A binder for this site on the DUF7662 domain-containing protein from Eubacteriales has to compete with water. The surface mixes charged side chains, hydroxyl groups and loop backbone with a few aromatic rings, and covering any polar group costs energy unless it finds a new partner.

The target sequence is: MPKGDKYIDLTNYLKNKKGNSAKLAFQEIETILGFKLPSTARSHREWWANDHTHSQAVAWQNAGYKTQDVSMLNEEVSFVVKIS

The starting design, a helical minibinder of 94 residues, is: SDEELAREFLKRQLRDFAEQIGYRRMSEEELRRIIRESVLGIAAFFAEVVKEEAEDDDYSPEDKRRIRRIKTGLKKVEKGLDEFVDEFLRELLR

Co-folded model of the target and the binder:
């Protein structure tokens, strides 16, 4: 199984945004995925970092996106097109 | 070494973070504080996430080993935190 496959539904959602940004609540991301995010997603902003060590970051970057404006307080994150 | 792995990981993460927060518009004192806090936050994150990722089939044994090495190396960087932060800032602000 390729790394990031656990989060493939998020990858596909972001690909369908076709370069448009998306601001998503953590709950909306869970709805997209069909399962609850791990506790570290709500307790550590570093879970949302754009490094390739973690499968979730592989997934959104495979769609061509990166995270921006992570709010742990509001439980929201923005996805914007990655500029390499 | 684990420390070298962690230092390279940190420099990459922290440069991306610095760009996101607009570091060029910040005072050096404020930037130092934020970067120091970020290193500690990353170390705390790896200490916790290693436990969760140990049970996650989305990661290969090699991925899990790399994550453990970074966790170990971060503990070593933390022992020389101010030196690392000074070095990073010198490179970032060059």
């Amino acid at each position: 199984m390729p790394k990031g496959d656990k989060y493939i539904d998020l990858t596909n959602y972001l690909k369908n945004k076709k370069g448009n940004s998306a601001k998503l609540a953590f709950q909306e991301i869970e709805t997209i995925l069909g399962f609850k995010l791990p506790s570290t997603a709500r307790s550590h902003r570093e879970w949302w970092a754009n490094d390739h060590t973690h499968s979730q970051a592989v997934a959104w970057q495979n769609a061509g996106y990166k995270t921006q404006d992570v709010s742990m307080l509001n439980e929201e994150v923005s996805f914007v097109v990655k500029i390499s | 070494s684990d420390e070298e792995l962690a230092r390279e990981f940190l420099k990459r993460q922290l440069r991306d973070f610095a760009e996101q927060i607009g570091y060029r518009r910040m005072s050096e004192e404020e930037l130092r504080r934020i970067i120091r806090e970020s290193v500690l936050g990353i170390a705390a994150f790896f200490a916790e996430v290693v436990k969760e990722e140990a049970e996650d089939d989305d990661y290969s044994p090699e991925d899990k080993r790399r994550i453990r090495r970074i966790k170990t190396g971060l503990k070593k960087v933390e022992k020389g935190l101010d030196e690392f932060v000074d070095e990073f800032l010198r490179e970032l602000l060059r």

Every structure, gain and loss described here is a computational estimate, with no measurement behind it. Each variant is compared with its parent sequence, the best design so far, and only an improvement replaces that parent. Mutated positions always belong to the binder.

The first variant combines F to Y at position 17, I to Q at position 42 and D to E at position 63. Originally, F17 has no steady partner, I42 grazes target E46, and D63 forms a salt bridge with target K3. Predicted affinity increases greatly, and all three mutations are carried forward. Y17 brushes target R45, Q42 rests against target E46, and E63 lies along target M1 and P2, hydrogen bonding to the M1 backbone. The longer acid's reach and an amide's compatibility with a charged neighbor may both help, though their effects cannot be separated.

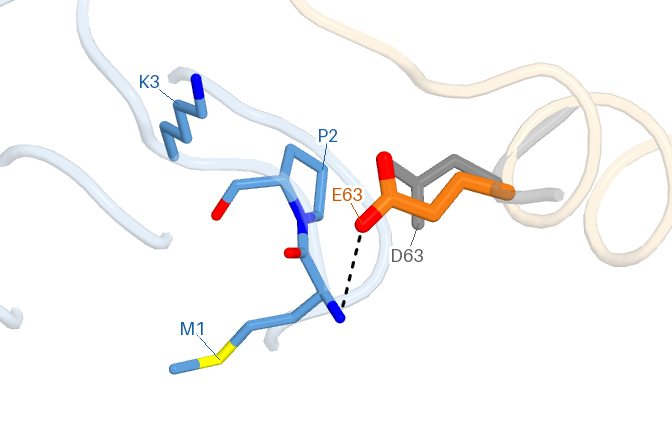
D to E at position 63 is shown beside target M1, P2 and K3, with the old side chain gray, the new one orange and target residues blue. The close-ups each come from a single predicted structure, whose polar contacts are dashed; the text follows the consensus of the predictions, so the two can differ.

Next come D to H at position 56, E to D at position 63 and I to K at position 67. In the parent sequence, D56 pairs with target K6, E63 holds target M1 and P2, and I67 touches target T53. The binder is predicted to hold on more loosely. H56 turns to target T40, D63 returns to target K3, and K67 hydrogen bonds to target T53 and H54. These bonds apparently do not repay the ones surrendered.

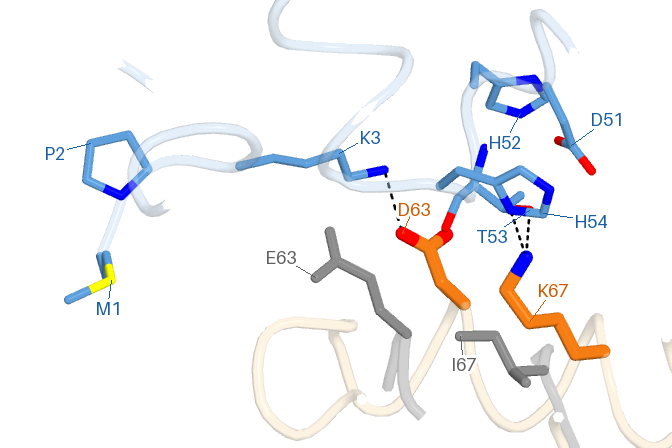
I to K at position 67 and E to D at position 63 appear with target M1, P2, K3, T53 and H54.

F to H at position 9 changes a first-helix ring that skims target D51 and T53. Modelled binding improves, and H9 joins the parent sequence. Histidine touches the same residues just as lightly, so the contacts do not explain the gain. A smaller, more polar ring may simply suit this polar edge.

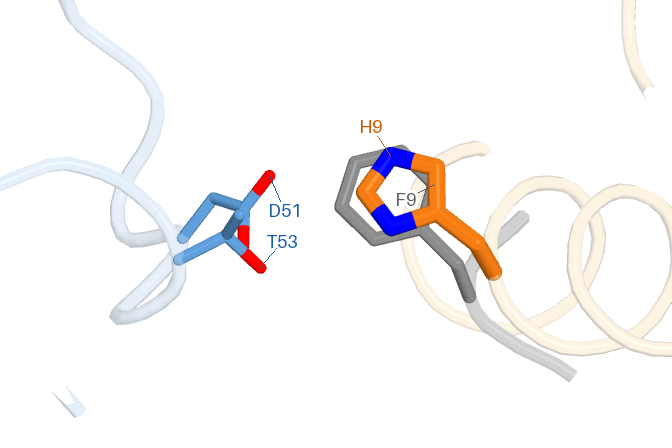
F to H at position 9 is shown near target D51 and T53.

Another variant brings H to Y at position 9, Q to T at position 20 and E to F at position 63. H9 sits lightly against target D51 and T53, while Q20 and E63 hydrogen bond to the backbones of target Q68 and M1, respectively. The combination is predicted to reduce affinity sharply. No reliable bound arrangement emerges, so losing those backbone bonds is only a possible cause.

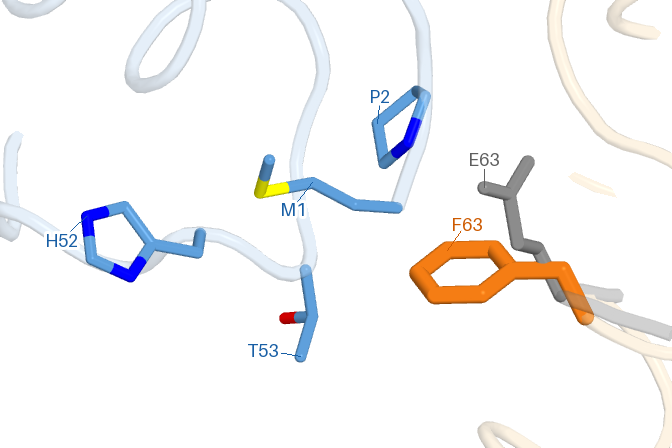
E to F at position 63 is drawn with target M1, P2, H52 and T53.

Y to W at position 59 alters a binder loop residue that nestles against target P2, H54 and S55 and hydrogen bonds to the S55 backbone. Computed affinity decreases steeply. The complex cannot be modelled with confidence, but tryptophan lacks the hydroxyl and may be too broad for this space.

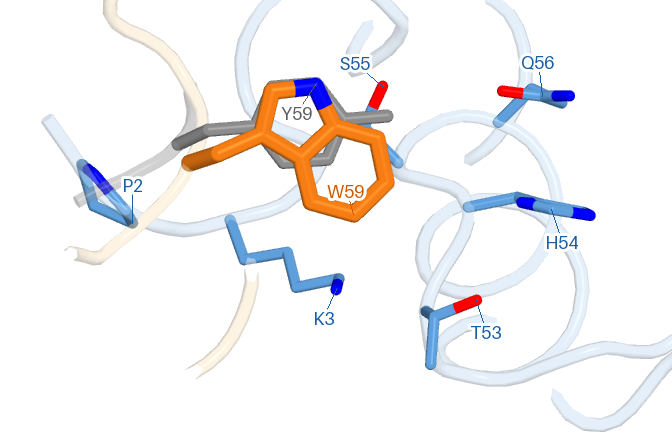
Y to W at position 59 appears with target P2, H54, S55 and their neighbors.

Q to R at position 13 replaces a first-helix amide lying against target D51. The expected grip is much looser than the parent's. R13 keeps that contact and adds a salt bridge to target E46, while binder Y17 loses target R45. Forming the ion pair may disturb nearby packing, and exposed salt bridges often earn little in water.

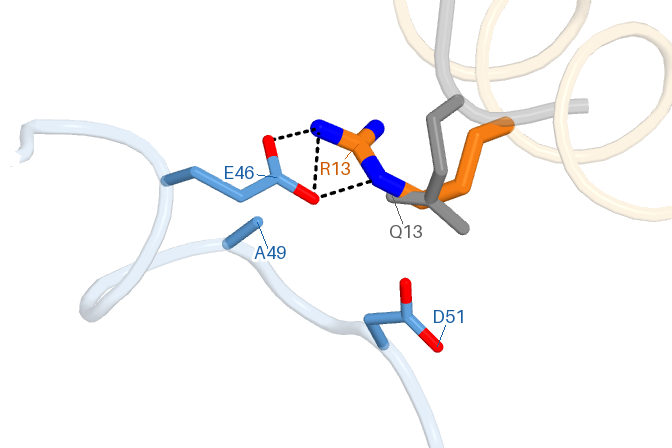
Q to R at position 13 is shown with target E46, A49 and D51.

H to Y at position 9, now alone, revisits the light contact with target D51 and T53. Predicted binding suffers badly. Y9 presses more firmly on target D51, but binder F46 loses target H54 and binder D58 loses contacts with target G4 and D5. With histidine ahead of both phenylalanine and tyrosine, this position seems to prefer a compact ring.

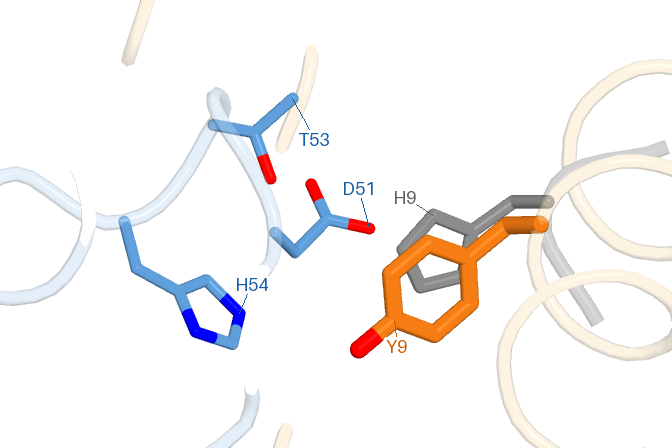
H to Y at position 9 is drawn beside target D51, T53 and H54.

In the second helix, S to R at position 38 replaces a small residue that just reaches target R45 and E46. The mutation is strongly affinity-reducing in the model. R38 forms a salt bridge with target E46 but also crowds target R45, which loses binder Y17. Repulsion between the arginines probably offsets the attraction to the acid next door.

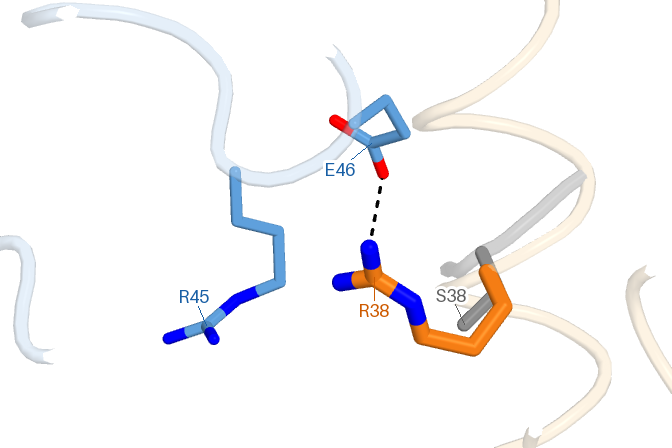
S to R at position 38 appears with target R45 and E46.

A to I at position 44 enlarges a side chain in glancing contact with target H44. Predicted affinity falls a long way. Isoleucine does settle against the histidine, but binder I67 loses target T53, suggesting that the added bulk props the surfaces apart.

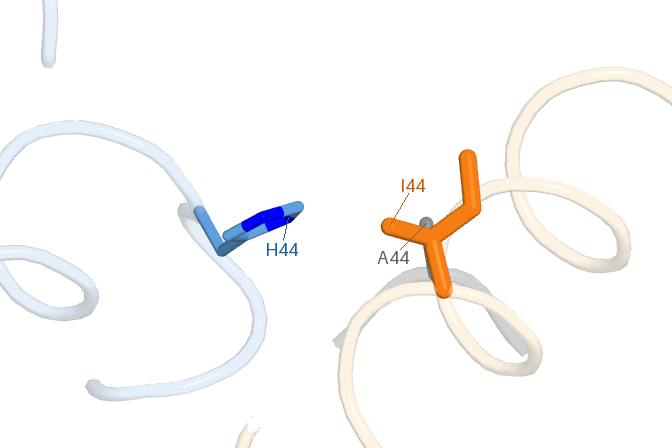
A to I at binder position 44 is shown beside target H44.

The next variant carries F to H at position 45, D to Y at position 56 and Y to E at position 59. F45 sits among target T40, H44, E46, W47 and H54, D56 pairs with target K6, and Y59 covers target P2, H54 and S55. The modelled binder holds on far more loosely. It shifts on the target, with H45 keeping most of the old neighbors, Y56 finding no steady partner, and E59 bonding to target K3 and S55. Lost aromatic packing and the missing K6 bridge could each contribute.

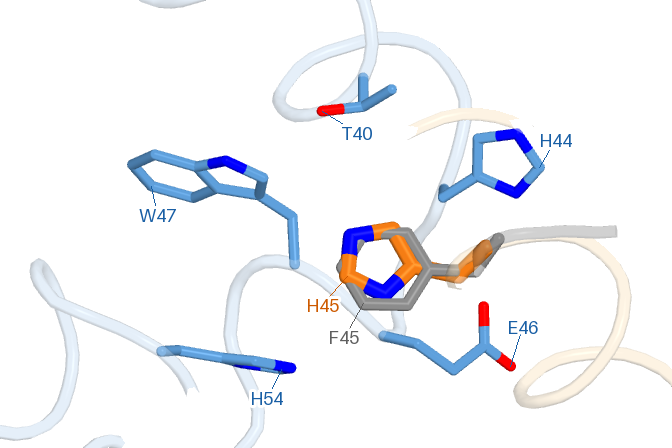
F to H at position 45 is drawn among target T40, H44, E46, W47 and H54.

F to S at position 46 swaps out a ring that leans on target H54. Computed binding suffers heavily. Serine makes no lasting contact, and binder I67 comes away from target T53. The phenylalanine likely both covers the histidine and supports the packing around it.

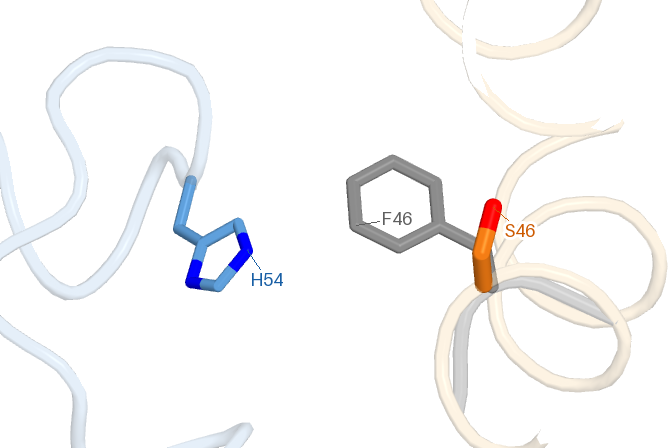
F to S at position 46 appears beside target H54.

Y to L at position 59 puts an aliphatic side chain where tyrosine meets target P2, H54 and S55. This is predicted to be a strongly affinity-reducing change. Leucine retains only P2, and binder D56 and D58 lose their bonds to target K6. Hydrophobicity alone seems insufficient to keep this binder loop seated.

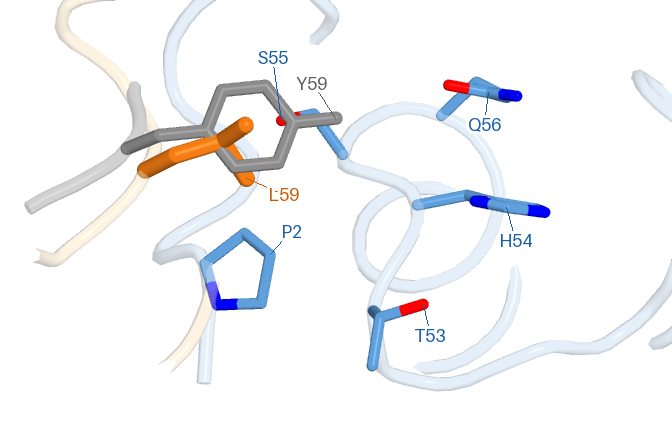
Y to L at position 59 is shown with target P2, T53, H54, S55 and Q56.

E to R at position 63 reverses the charge of the third-helix residue holding target M1 and P2. Expected affinity decreases sharply. R63 lies against target T53 instead, and binder Y59 loses target P2. Arginine cannot accept hydrogen bonds as glutamate does, which may release the beginning of the target chain.

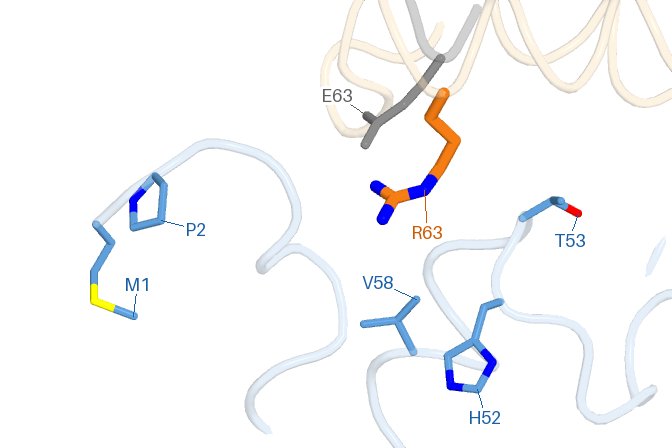
E to R at position 63 is drawn with target M1, P2, H52, T53 and V58.

E to H at position 52, D to T at position 58 and E to F at position 63 arrive together. E52 hydrogen bonds to target S39 and T40, D58 to target S55 and the backbone of D5 and K6, and E63 to the target M1 backbone. The predicted hold is much weaker than the parent's. H52 has no steady partner, T58 merely touches target K6, and F63 moves to target T53 and S55. Removing several hydrogen-bonding carboxylates is a plausible cause, though no single mutation can be blamed.

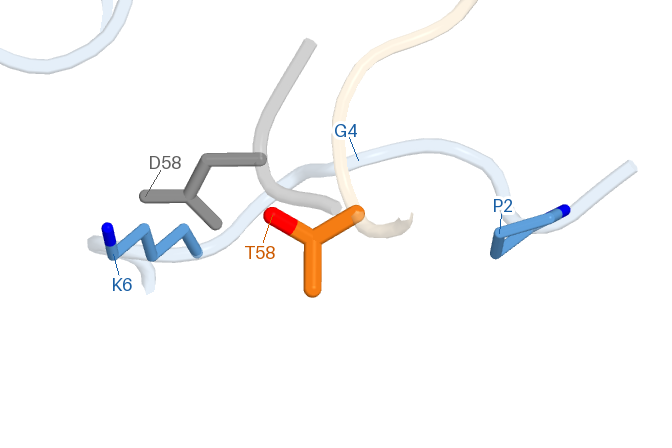
D to T at position 58 appears with target P2, G4 and K6, with the old binder overlaid on the new pose.

E to V at position 53 replaces a second-helix acid that hydrogen bonds to target H54. Predicted binding improves, and V53 enters the parent sequence. Valine makes no steady target contact, so the gain has no direct explanation there. Perhaps the glutamate's bond never repaid the cost of stripping water from its charge.

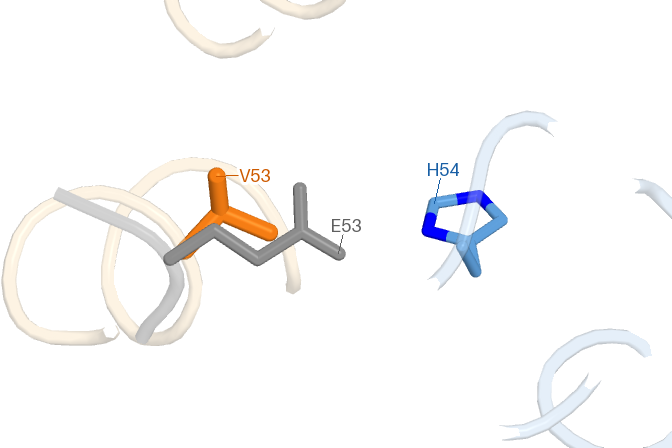
E to V at position 53 is shown near target H54.

D to H at position 58 changes a loop residue that now hydrogen bonds to the backbone of target G4, D5 and K6. The mutation greatly reduces modelled affinity. H58 only rests on target K6, and binder Y59 loses target H54. A compact carboxylate probably gathers backbone NH groups in a way histidine cannot, even with the like charge of target D5 nearby.

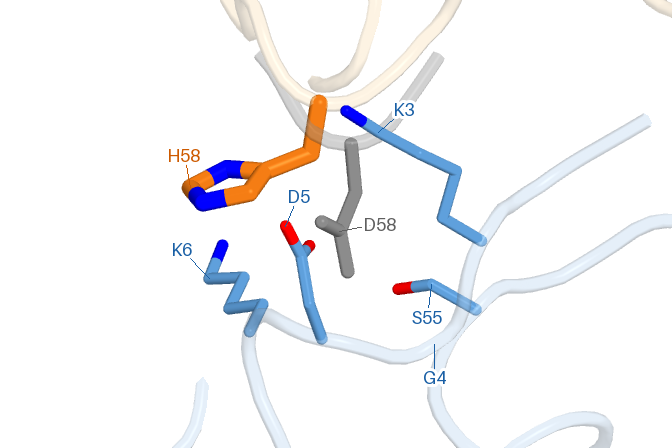
D to H at position 58 is drawn with target K3, G4, D5, K6 and S55.

Y to R at position 59 puts a flexible cation in place of the ring against target P2, H54 and S55. Computed affinity drops markedly. R59 hydrogen bonds to the target T53 backbone instead, while binder F45, F46 and E52 all lose contacts. As with the other replacements here, the likely missing feature is a ring and hydroxyl that fit together.

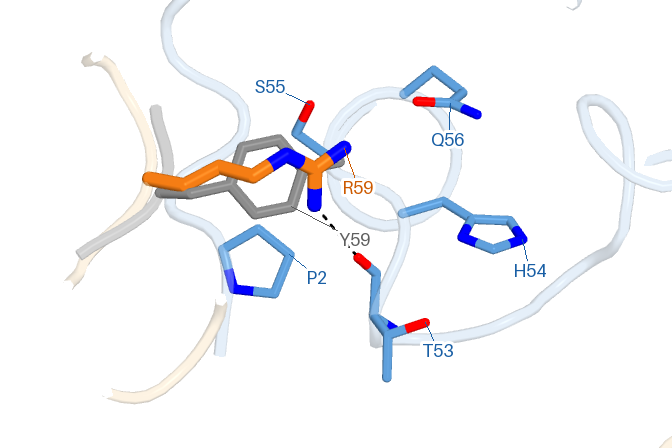
Y to R at position 59 appears with target P2, T53, H54, S55 and Q56.

Another combination is D to S at position 16, E to L at position 52 and D to E at position 56. D16 has no steady partner, E52 touches target P38 and hydrogen bonds to target S39 and T40, and D56 pairs with target K6. The binder is expected to hold on far more loosely. S16 stays uninvolved and E56 keeps the salt bridge, but L52 retains only target P38. The lost hydrogen bonds are the likeliest cause, although this variant does not isolate them.

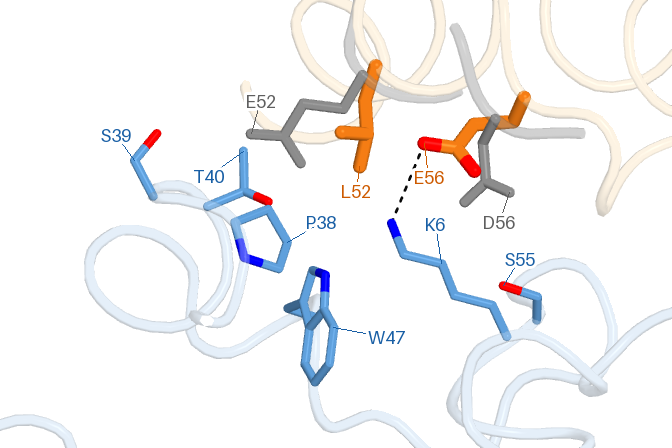
E to L at position 52 and D to E at position 56 are shown with target K6, P38, S39 and T40.

The best design overall carries Y17, Q42, E63, H9 and V53, and is predicted to bind far better than the start. Its sequence is: SDEELAREHLKRQLRDYAEQIGYRRMSEEELRRIIRESVLGQAAFFAEVVKEVAEDDDYSPEEKRRIRRIKTGLKKVEKGLDEFVDEFLRELLR

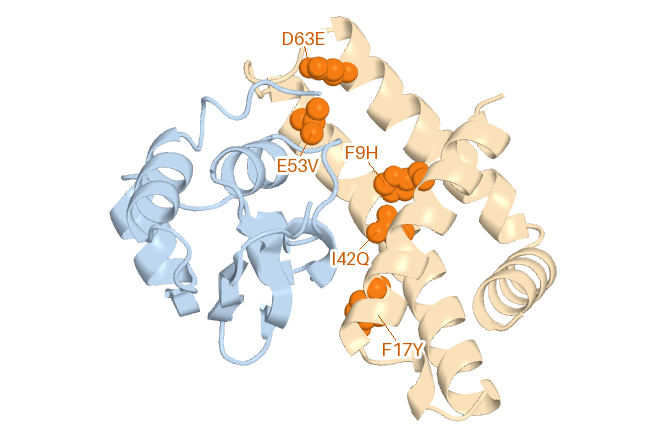
The whole final complex has the target in pale blue and the binder in pale orange, with side chains that differ from the start as orange spheres.

The predictions favor an aromatic center flanked by precisely placed acids. On the binder, F45 sits among target T40, H44, E46, W47 and H54, F46 covers target H54, and Y59 supplies both ring packing and a hydrogen bond to the target S55 backbone. Around them, D58 binds the backbone of target G4 through K6, and E63 holds target M1 and P2. E52, facing target S39 and T40, and D56, paired with target K6, also look worth keeping, though that evidence comes from combined mutations.

Elsewhere, the models prefer histidine at position 9, glutamine at 13, small residues at 38 and 44, and valine over glutamate at 53, while Y17 and Q42 have support only as part of a group. They disfavor arginine at 13, 38, 59 or 63, extra bulk at 9 or 44, and trading the central rings or backbone hydrogen bonds for new contacts elsewhere.